# Designing a nanobody against a DUF1492 protein

The target is a bacterial DUF1492 domain-containing protein.

Target sequence: MASAKVLYNLEKTMNTYKELKKKLEMLSMSIIKIRPMDGNNNSKITILDKLLEMDDMLDGLDEKEEMLLRLVYLEGTTFEKASSTIGVSRATAFRMRDRAATKIYEMKGRIYVSMPGCV

Starting nanobody, numbered sequentially along the chain: QVQLVESGGGLVQAGGSLRLSCGASGTSVDLPRMGWYRQASGKQRELVASIKKSGSTLYADSVKGRFTISRDNAKNTVYLQMNSLKPEDTAVYYCKARQRPGVNLYYYWGQGTQVTVSS

A model of the two together, with the target as the first chain:
């Protein structure tokens, strides 16, 4: 069973991903003006990079785990409906959520960047 | 260890085309995501295009319809076809790849290739 801290991290991560996707959509439709007063025109660039990193973490999950998290946290589907959609019991869906939450929590502490000429 | 080598940069007149290539040297590793970034003088590095092993792509708004990202999964090589080039496309173009063994996220950068678009 995942700890409250691990589950809180999952909820925060998925909410951030959802909020960034909404913000990117608004910027792409020119509904919200981006002011250059932030010193650069990088708001869309920064959002895209963050979304790619979060997408990379979701890609580290099993296909059914990833689908479960997207259905429940991004689309707002209940665990009961999401479990039926991916073909597992509700109890199995909760265990899958716990495993996925643990994986995401661990991935956040294990991001490594290698620059050219560095070993 | 993954090393990325870019090629195909150079000087081109506005309206022209270039094709960039980036290969992972030395081994057959699993690289679920590869992409291109660029950095113009005095500006922050920005995402240009990203492609997953599945073929799923993402483009910056500034290059949509002009640039096409593609990859050869067998060679771990990513390409950027750049058409209808503009002076504002002038930048150093960097290859980036992600490797994901387990819960570790490894990101690798190439050294970059200069693209200069003259008016």
């Amino acid at each position: 069973m995942a700890s409250a801290k691990v589950l809180y991290n999952l909820e925060k991560t998925m909410n951030t991903y959802k909020e960034l996707k909404k913000k990117l959509e608004m910027l792409s439709m020119s509904i919200i003006k981006i002011r250059p007063m932030d010193g650069n025109n990088n708001s869309k660039i920064t959002i895209l990079d963050k979304l790619l990193e979060m997408d990379d973490m979701l890609d580290g999950l099993d296909e059914k785990e990833e689908m479960l998290l997207r259905l429940v946290y991004l689309e707002g589907t209940t665990f009961e409906k999401a479990s039926s959609t991916i073909g597992v019991s509700r109890a199995t869906a909760f265990r899958m959520r716990d495993r996925a939450a643990t994986k995401i929590y661990e991935m956040k502490g294990r991001i490594y960047v290698s620059m050219p000429g560095c070993v | 260890q993954v090393q990325l080598v870019e090629s195909g940069g150079g000087l081109v007149q506005a309206g022209g085309s270039l094709r960039l290539s980036c290969g992972a040297s030395g081994t057959s590793v699993d690289l679920p995501r590869m992409g291109w970034y660029r950095q113009a003088s005095g500006k922050q590095r920005e995402l240009v295009a990203s492609i997953k092993k599945s073929g799923s792509t993402l483009y910056a708004d500034s290059v949509k319809g002009r640039f096409t990202i593609s990859r050869d999964n067998a060679k771990n090589t990513v390409y950027l076809q750049m058409n209808s080039l503009k002076p504002e496309d002038t930048a150093v173009y960097y290859c980036k790849a992600r490797q994901r063994p387990g819960v570790n996220l490894y990101y690798y950068w190439g050294q970059g290739t200069q693209v200069t678009v003259s008016s």

Nothing here is measured in a lab: every structure and every outcome is a computed prediction.

## The CDR3 strand and the CDR2 flank

The first trial, Y107S in CDR3, underperforms the starting design in silico. The tyrosine pairs its backbone with target Y112 and S114, while its side chain lies against target D56, I111 and V113 and hydrogen-bonds to D56. Serine keeps the backbone pairing and the V113 contact but cannot reach D56 or I111. The ring probably matters because it links the target's strand to its acidic helix. The starting design remains the parent.

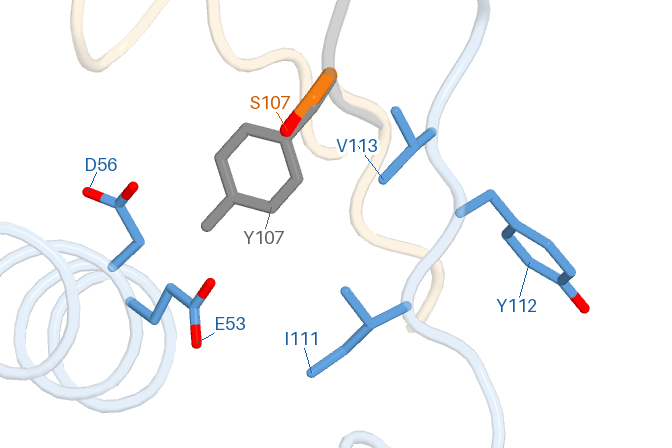
Y107S near target D56, I111 and V113, with the old side chain in gray, the new one in orange and target residues in blue. Only one of the repeated predictions is pictured each time, with dashes for its possible hydrogen bonds; the description keeps to bonds found in a majority of the models.

L58D+Y106V, in CDR2 and CDR3 respectively, is predicted to be beneficial and becomes the parent. Binder L58 rests on target L48 and L52, whereas the aspartate touches only L48. Valine sits on target Y112 as the tyrosine did. Nearby, framework residues L47 and A60 pick up target D49 and I45, but binder K52 loses its salt bridge to target D59. These shifts offer no clear reason for the gain, and this trial alone cannot assign it to either replacement.

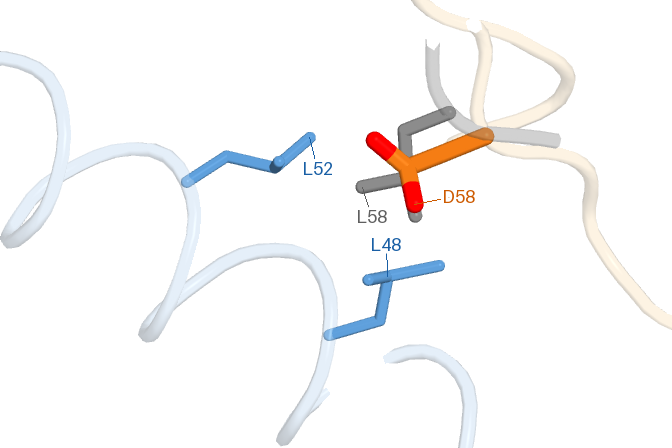
L58D beside target L48 and L52.

## CDR3 from base to tip

R98N, at the base of CDR3, outperforms the parent in silico and is carried forward. The arginine forms salt bridges with target D56 and D59, while asparagine only grazes D56. Meanwhile, binder K52 recovers its bridge to D59 and binder R100 settles against target G60. With several basic side chains facing the same acidic patch, this arginine may be redundant, and a shorter residue may leave its neighbors more room.

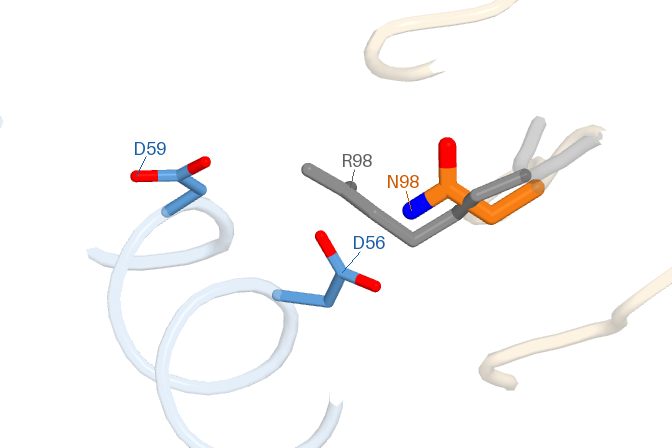
R98N with target D56 and D59.

L105G is predicted to be strongly deleterious. This CDR3 leucine nestles among target D56, M107 and I111, and its backbone hydrogen-bonds to target R110 and Y112. With glycine, the nanobody can no longer be placed reliably on the target. Removing the side chain presumably empties a largely nonpolar niche and loosens the backbone just where it has to pair.

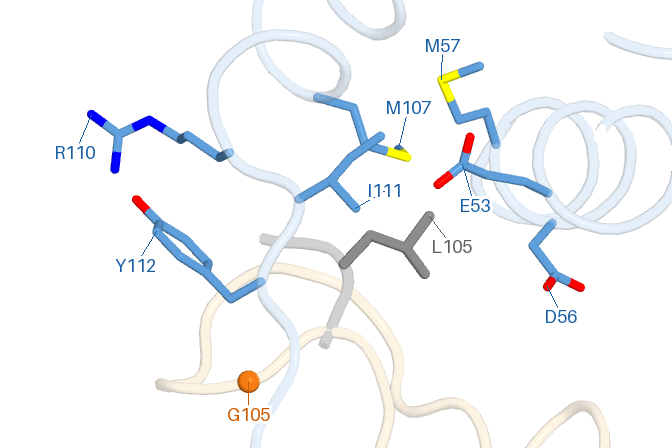
L105G laid onto the parent's pose, among target residues including D56, M107 and I111.

Restoring the neighboring tyrosine with V106Y is predicted to be neutral, so the parent keeps valine. Either side chain leans on target Y112, and the larger ring brings no evident advantage. This hints that L58D supplied the earlier gain, although the parent has since changed at position 98.

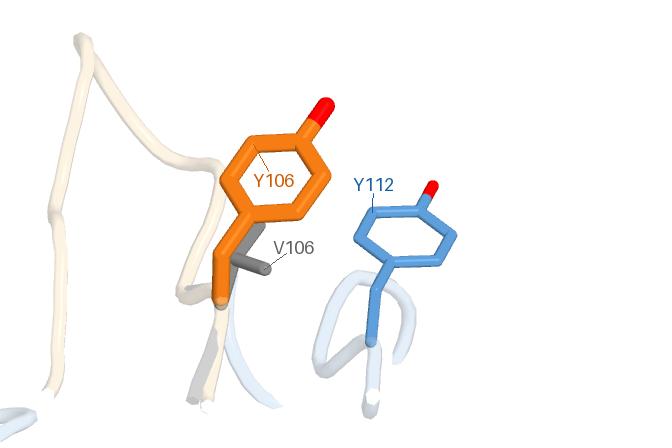
V106Y against target Y112.

N104G underperforms in silico. The asparagine, near the tip of CDR3, lies against target R110 and Y112. Glycine leaves Y112 and keeps only a faint contact with R110, and binder R100 loses its hydrogen bond to the backbone of target D59. The side chain probably helps seat the loop where the strand pairing begins.

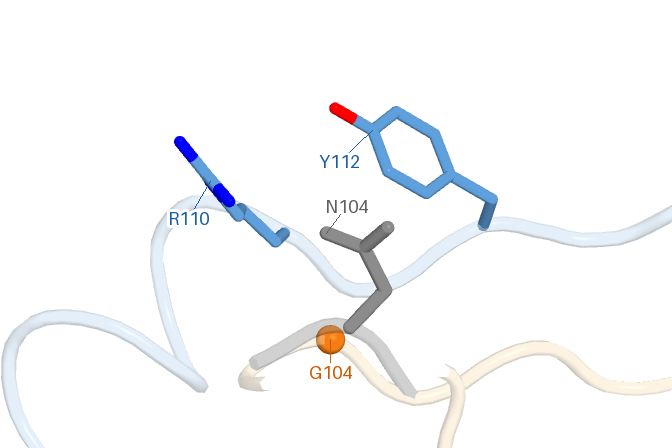
N104G next to target R110 and Y112.

The prediction for L105K is strongly deleterious. Where leucine fits against target M107 and I111, lysine yields no dependable model of the complex. Target D56 is close and might seem a good partner, but the likely cost of putting a charge in this niche, and of losing leucine's branched shape, appears to outweigh any attraction.

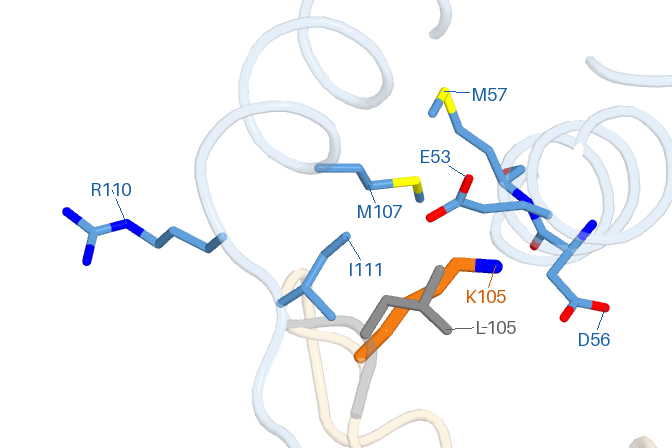
L105K among target E53, D56, M57, M107, R110 and I111.

N98V performs about as well as the parent in silico and is not kept. Valine rests against target D56, which asparagine hardly reaches, and binder R100 gains a hydrogen bond to the D56 backbone. Since a polar and a nonpolar residue serve equally, compact size may count for more here than any particular interaction.

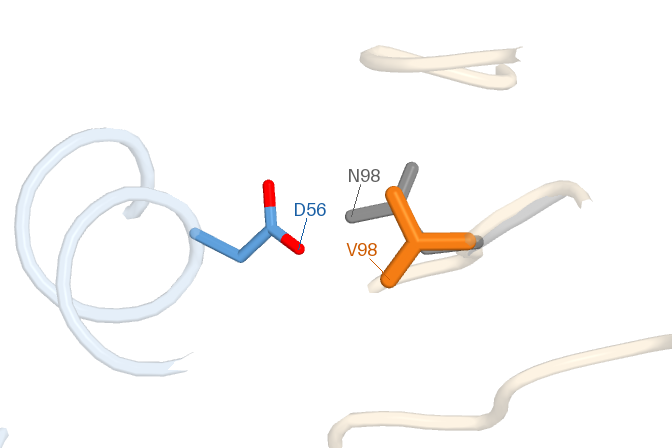
N98V beside target D56.

## The acidic helix and the residues facing it

In CDR2, K52L is predicted to be neutral, and the lysine stays. Its salt bridge to target D59 disappears, and the leucine finds no consistent partner. Elsewhere, binder R33, L47 and D58 regain contact with target L52, D49 and L48, respectively. That packing may compensate, or the salt bridge may be worth little to begin with, as is common when water competes for the charges.

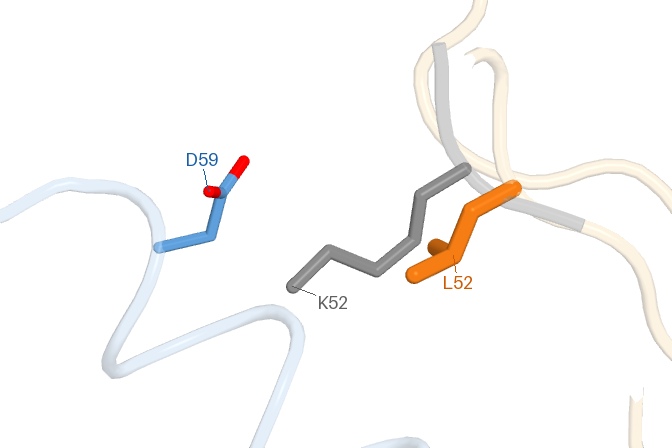
K52L near target D59.

S50P+Y107P underperforms severely in silico. In the parent, CDR2 residue S50 just brushes target L52, while binder Y107 contacts target D56 and I111 and pairs with the target strand. The variant has no trustworthy bound arrangement. Proline at 107 lacks both the aromatic ring and the backbone NH used in strand pairing, but proline at 50 could also distort the nanobody's own sheet, so the blame cannot be divided.

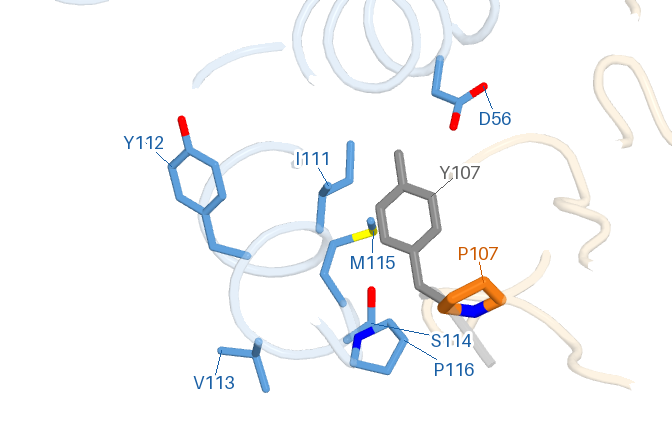
Y107P with target D56 and the stretch from I111 to P116.

R100L in CDR3 is predicted to be beneficial, and this variant becomes the parent. The arginine lies across target D59 and G60 and hydrogen-bonds to the D59 backbone. Leucine gives up that bond, keeps both packing contacts and adds target M107, which binder L105 also touches. It plausibly extends the nonpolar cluster around that methionine. Binder R33, D58 and A60 also gain contacts with target L52, L48 and I45, respectively.

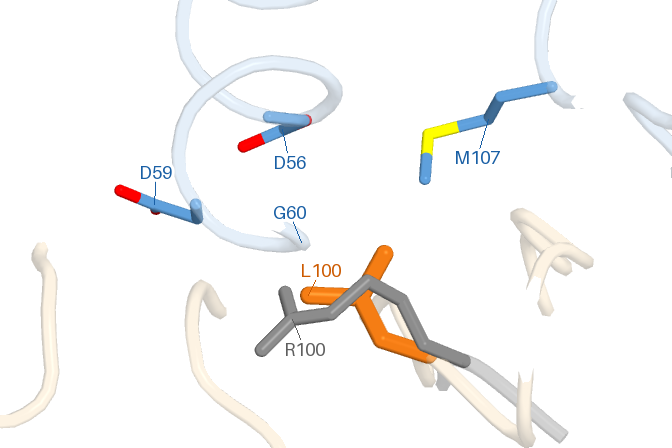
R100L with target D56, D59, G60 and M107.

With L105E, the design falls far behind the parent in silico. Leucine's fit against target D56, M107 and I111 gives way to a complex too uncertain to interpret. Glutamate would bring a negative charge next to D56 and into nonpolar surroundings. As both charges and glycine fare badly here, the simplest reading is that the site needs hydrophobic filling.

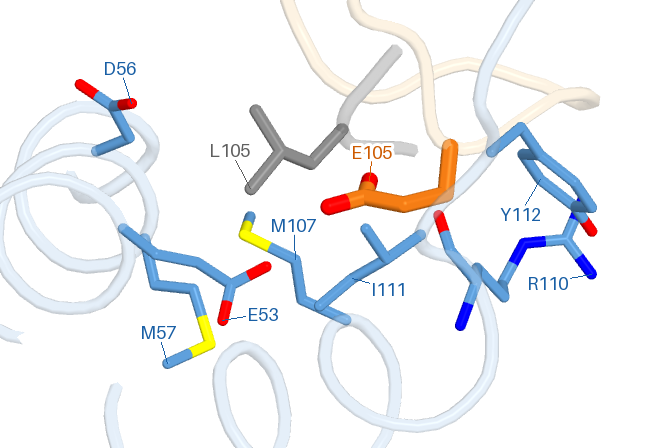
L105E laid onto the parent's pose, near target E53, D56, M107 and I111.

N98G is predicted to be strongly deleterious. Only a marginal contact with target D56 is lost directly, too little to explain so large a drop. However, binder L100 also leaves target D59, binder L105 leaves target M107, and binder A60 leaves target I45. Given that asparagine and valine both serve, position 98 probably supports the shape of CDR3, and glycine makes its base too flexible.

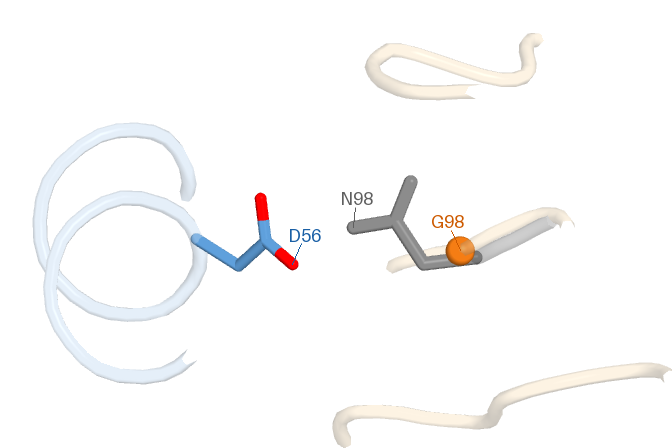
N98G near target D56.

## CDR3 along the target strand

Y108S underperforms the parent in silico. This CDR3 tyrosine lies on target S114, which serine scarcely reaches, and a new contact between framework D61 and target K44 does not make up the difference. The ring may cover the edge of the paired strands or help hold CDR3 in place.

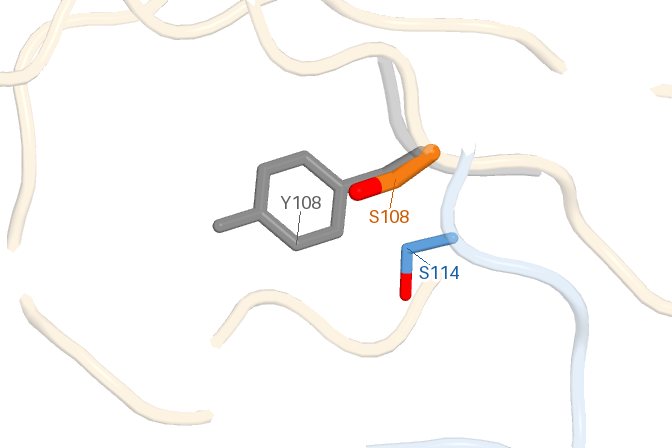
Y108S beside target S114.

Y107D comes out as strongly deleterious in the prediction. In this parent, the tyrosine packs against target E53, D56 and I111 and hydrogen-bonds to D56. Aspartate leaves the binding mode unresolved. It would remove the ring's packing and set a carboxylate near acidic target residues, where repulsion is likely.

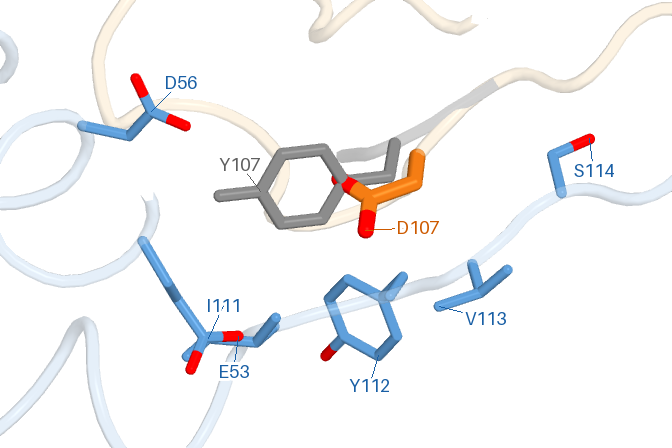
Y107D laid onto the parent's pose, facing target E53, D56 and I111.

Y107D+Y108V likewise underperforms by a wide margin in silico. It removes both the ring that reaches the target's helix and the ring over target S114, and no credible complex emerges. Y107D is already very damaging alone, so the trial shows only that valine at 108 does not rescue it.

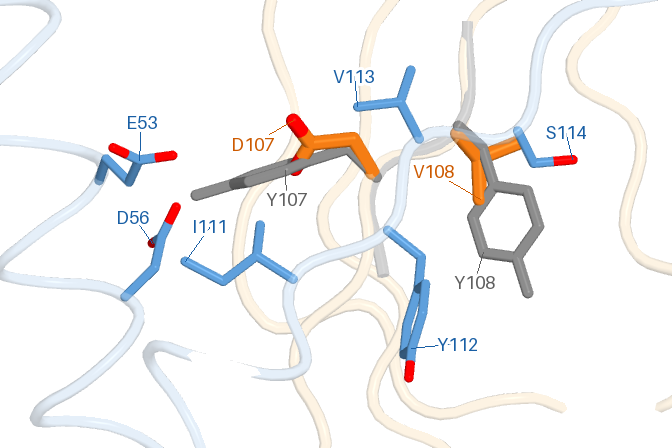
Y107D+Y108V laid onto the parent's pose, near target E53, D56 and I111 through S114.

Y107N is also predicted to be strongly deleterious, again without a reliable placement on the target. Asparagine is uncharged, so repulsion from target E53 and D56 cannot be the whole explanation at this position. Serine, aspartate and asparagine all lack tyrosine's reach and broad packing surface, which is the likelier common cause. The contacts do not explain why serine was less damaging, though it was tried on a different parent.

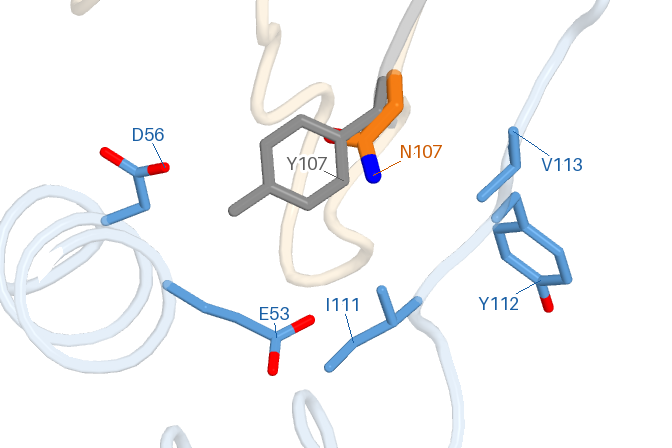
Y107N laid onto the parent's pose, near target E53, D56, I111, Y112 and V113.

N104L+L105Y heavily underperforms in silico. In the parent, N104 hydrogen-bonds to target R110 and lies on target Y112, while L105 fills the niche by target M107 and I111. The variant's position on the target is uncertain. Leucine cannot make asparagine's side-chain hydrogen bond, and tyrosine may be too bulky for the niche. Either could be responsible.

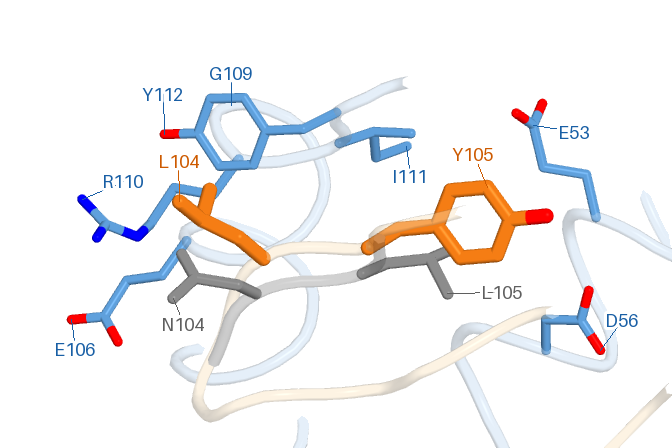
N104L+L105Y laid onto the parent's pose, near target D56, R110, I111 and Y112.

## What the target wants from a binder

The best design carries L58D+R98N+R100L+Y106V. It far outperforms the starting nanobody in silico, and its interface is predicted with confidence.

Final sequence: QVQLVESGGGLVQAGGSLRLSCGASGTSVDLPRMGWYRQASGKQRELVASIKKSGSTDYADSVKGRFTISRDNAKNTVYLQMNSLKPEDTAVYYCKANQLPGVNLVYYWGQGTQVTVSS

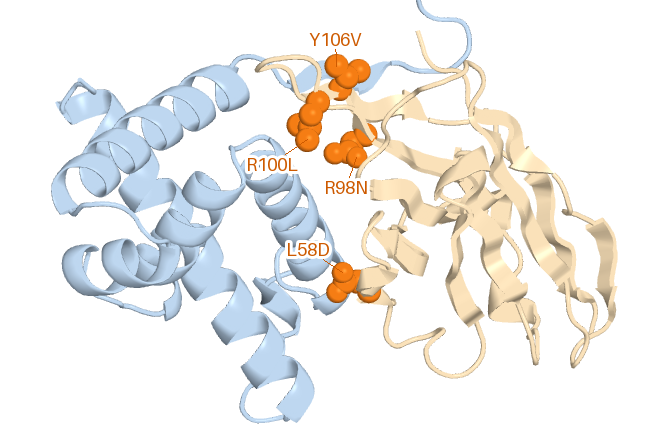
The whole final complex, with the target in pale blue, the binder in pale orange and the side chains that differ from the start as orange spheres.

The predictions favor a CDR3 that pairs with the target's strand, using the backbones of binder L105, Y107 and the adjoining framework W109 to engage target R110, Y112 and S114. Binder 105 and 107 appear to carry this interface. Leucine is favored at 105, against target M107 and I111, and tyrosine at 107, where it spans from I111 to the acidic helix and hydrogen-bonds to D56. Asparagine at 104 and tyrosine at 108 give support, while 106 accepts valine or tyrosine.

Along the helix, the predictions favor a compact side chain at binder 98, either asparagine or valine, and leucine at 100 to reach target M107. Both do better than arginine despite the acidic surface, and the salt bridge from binder K52 seems dispensable. The modelled complex also retains binder R33 paired with target D56, Y37 bonded to target D49, L47 on target I45, L48 and L52, and D61 paired with target K44, though no trial tests these residues.

The predictions argue against glycine at binder 98, 104 or 105, a charge at 105, small polar residues at 107, serine at 108 and, more tentatively, proline in the pairing strand. Overall, they favor preserving the strand pairing and the packing around it over adding positive charge to match the helix.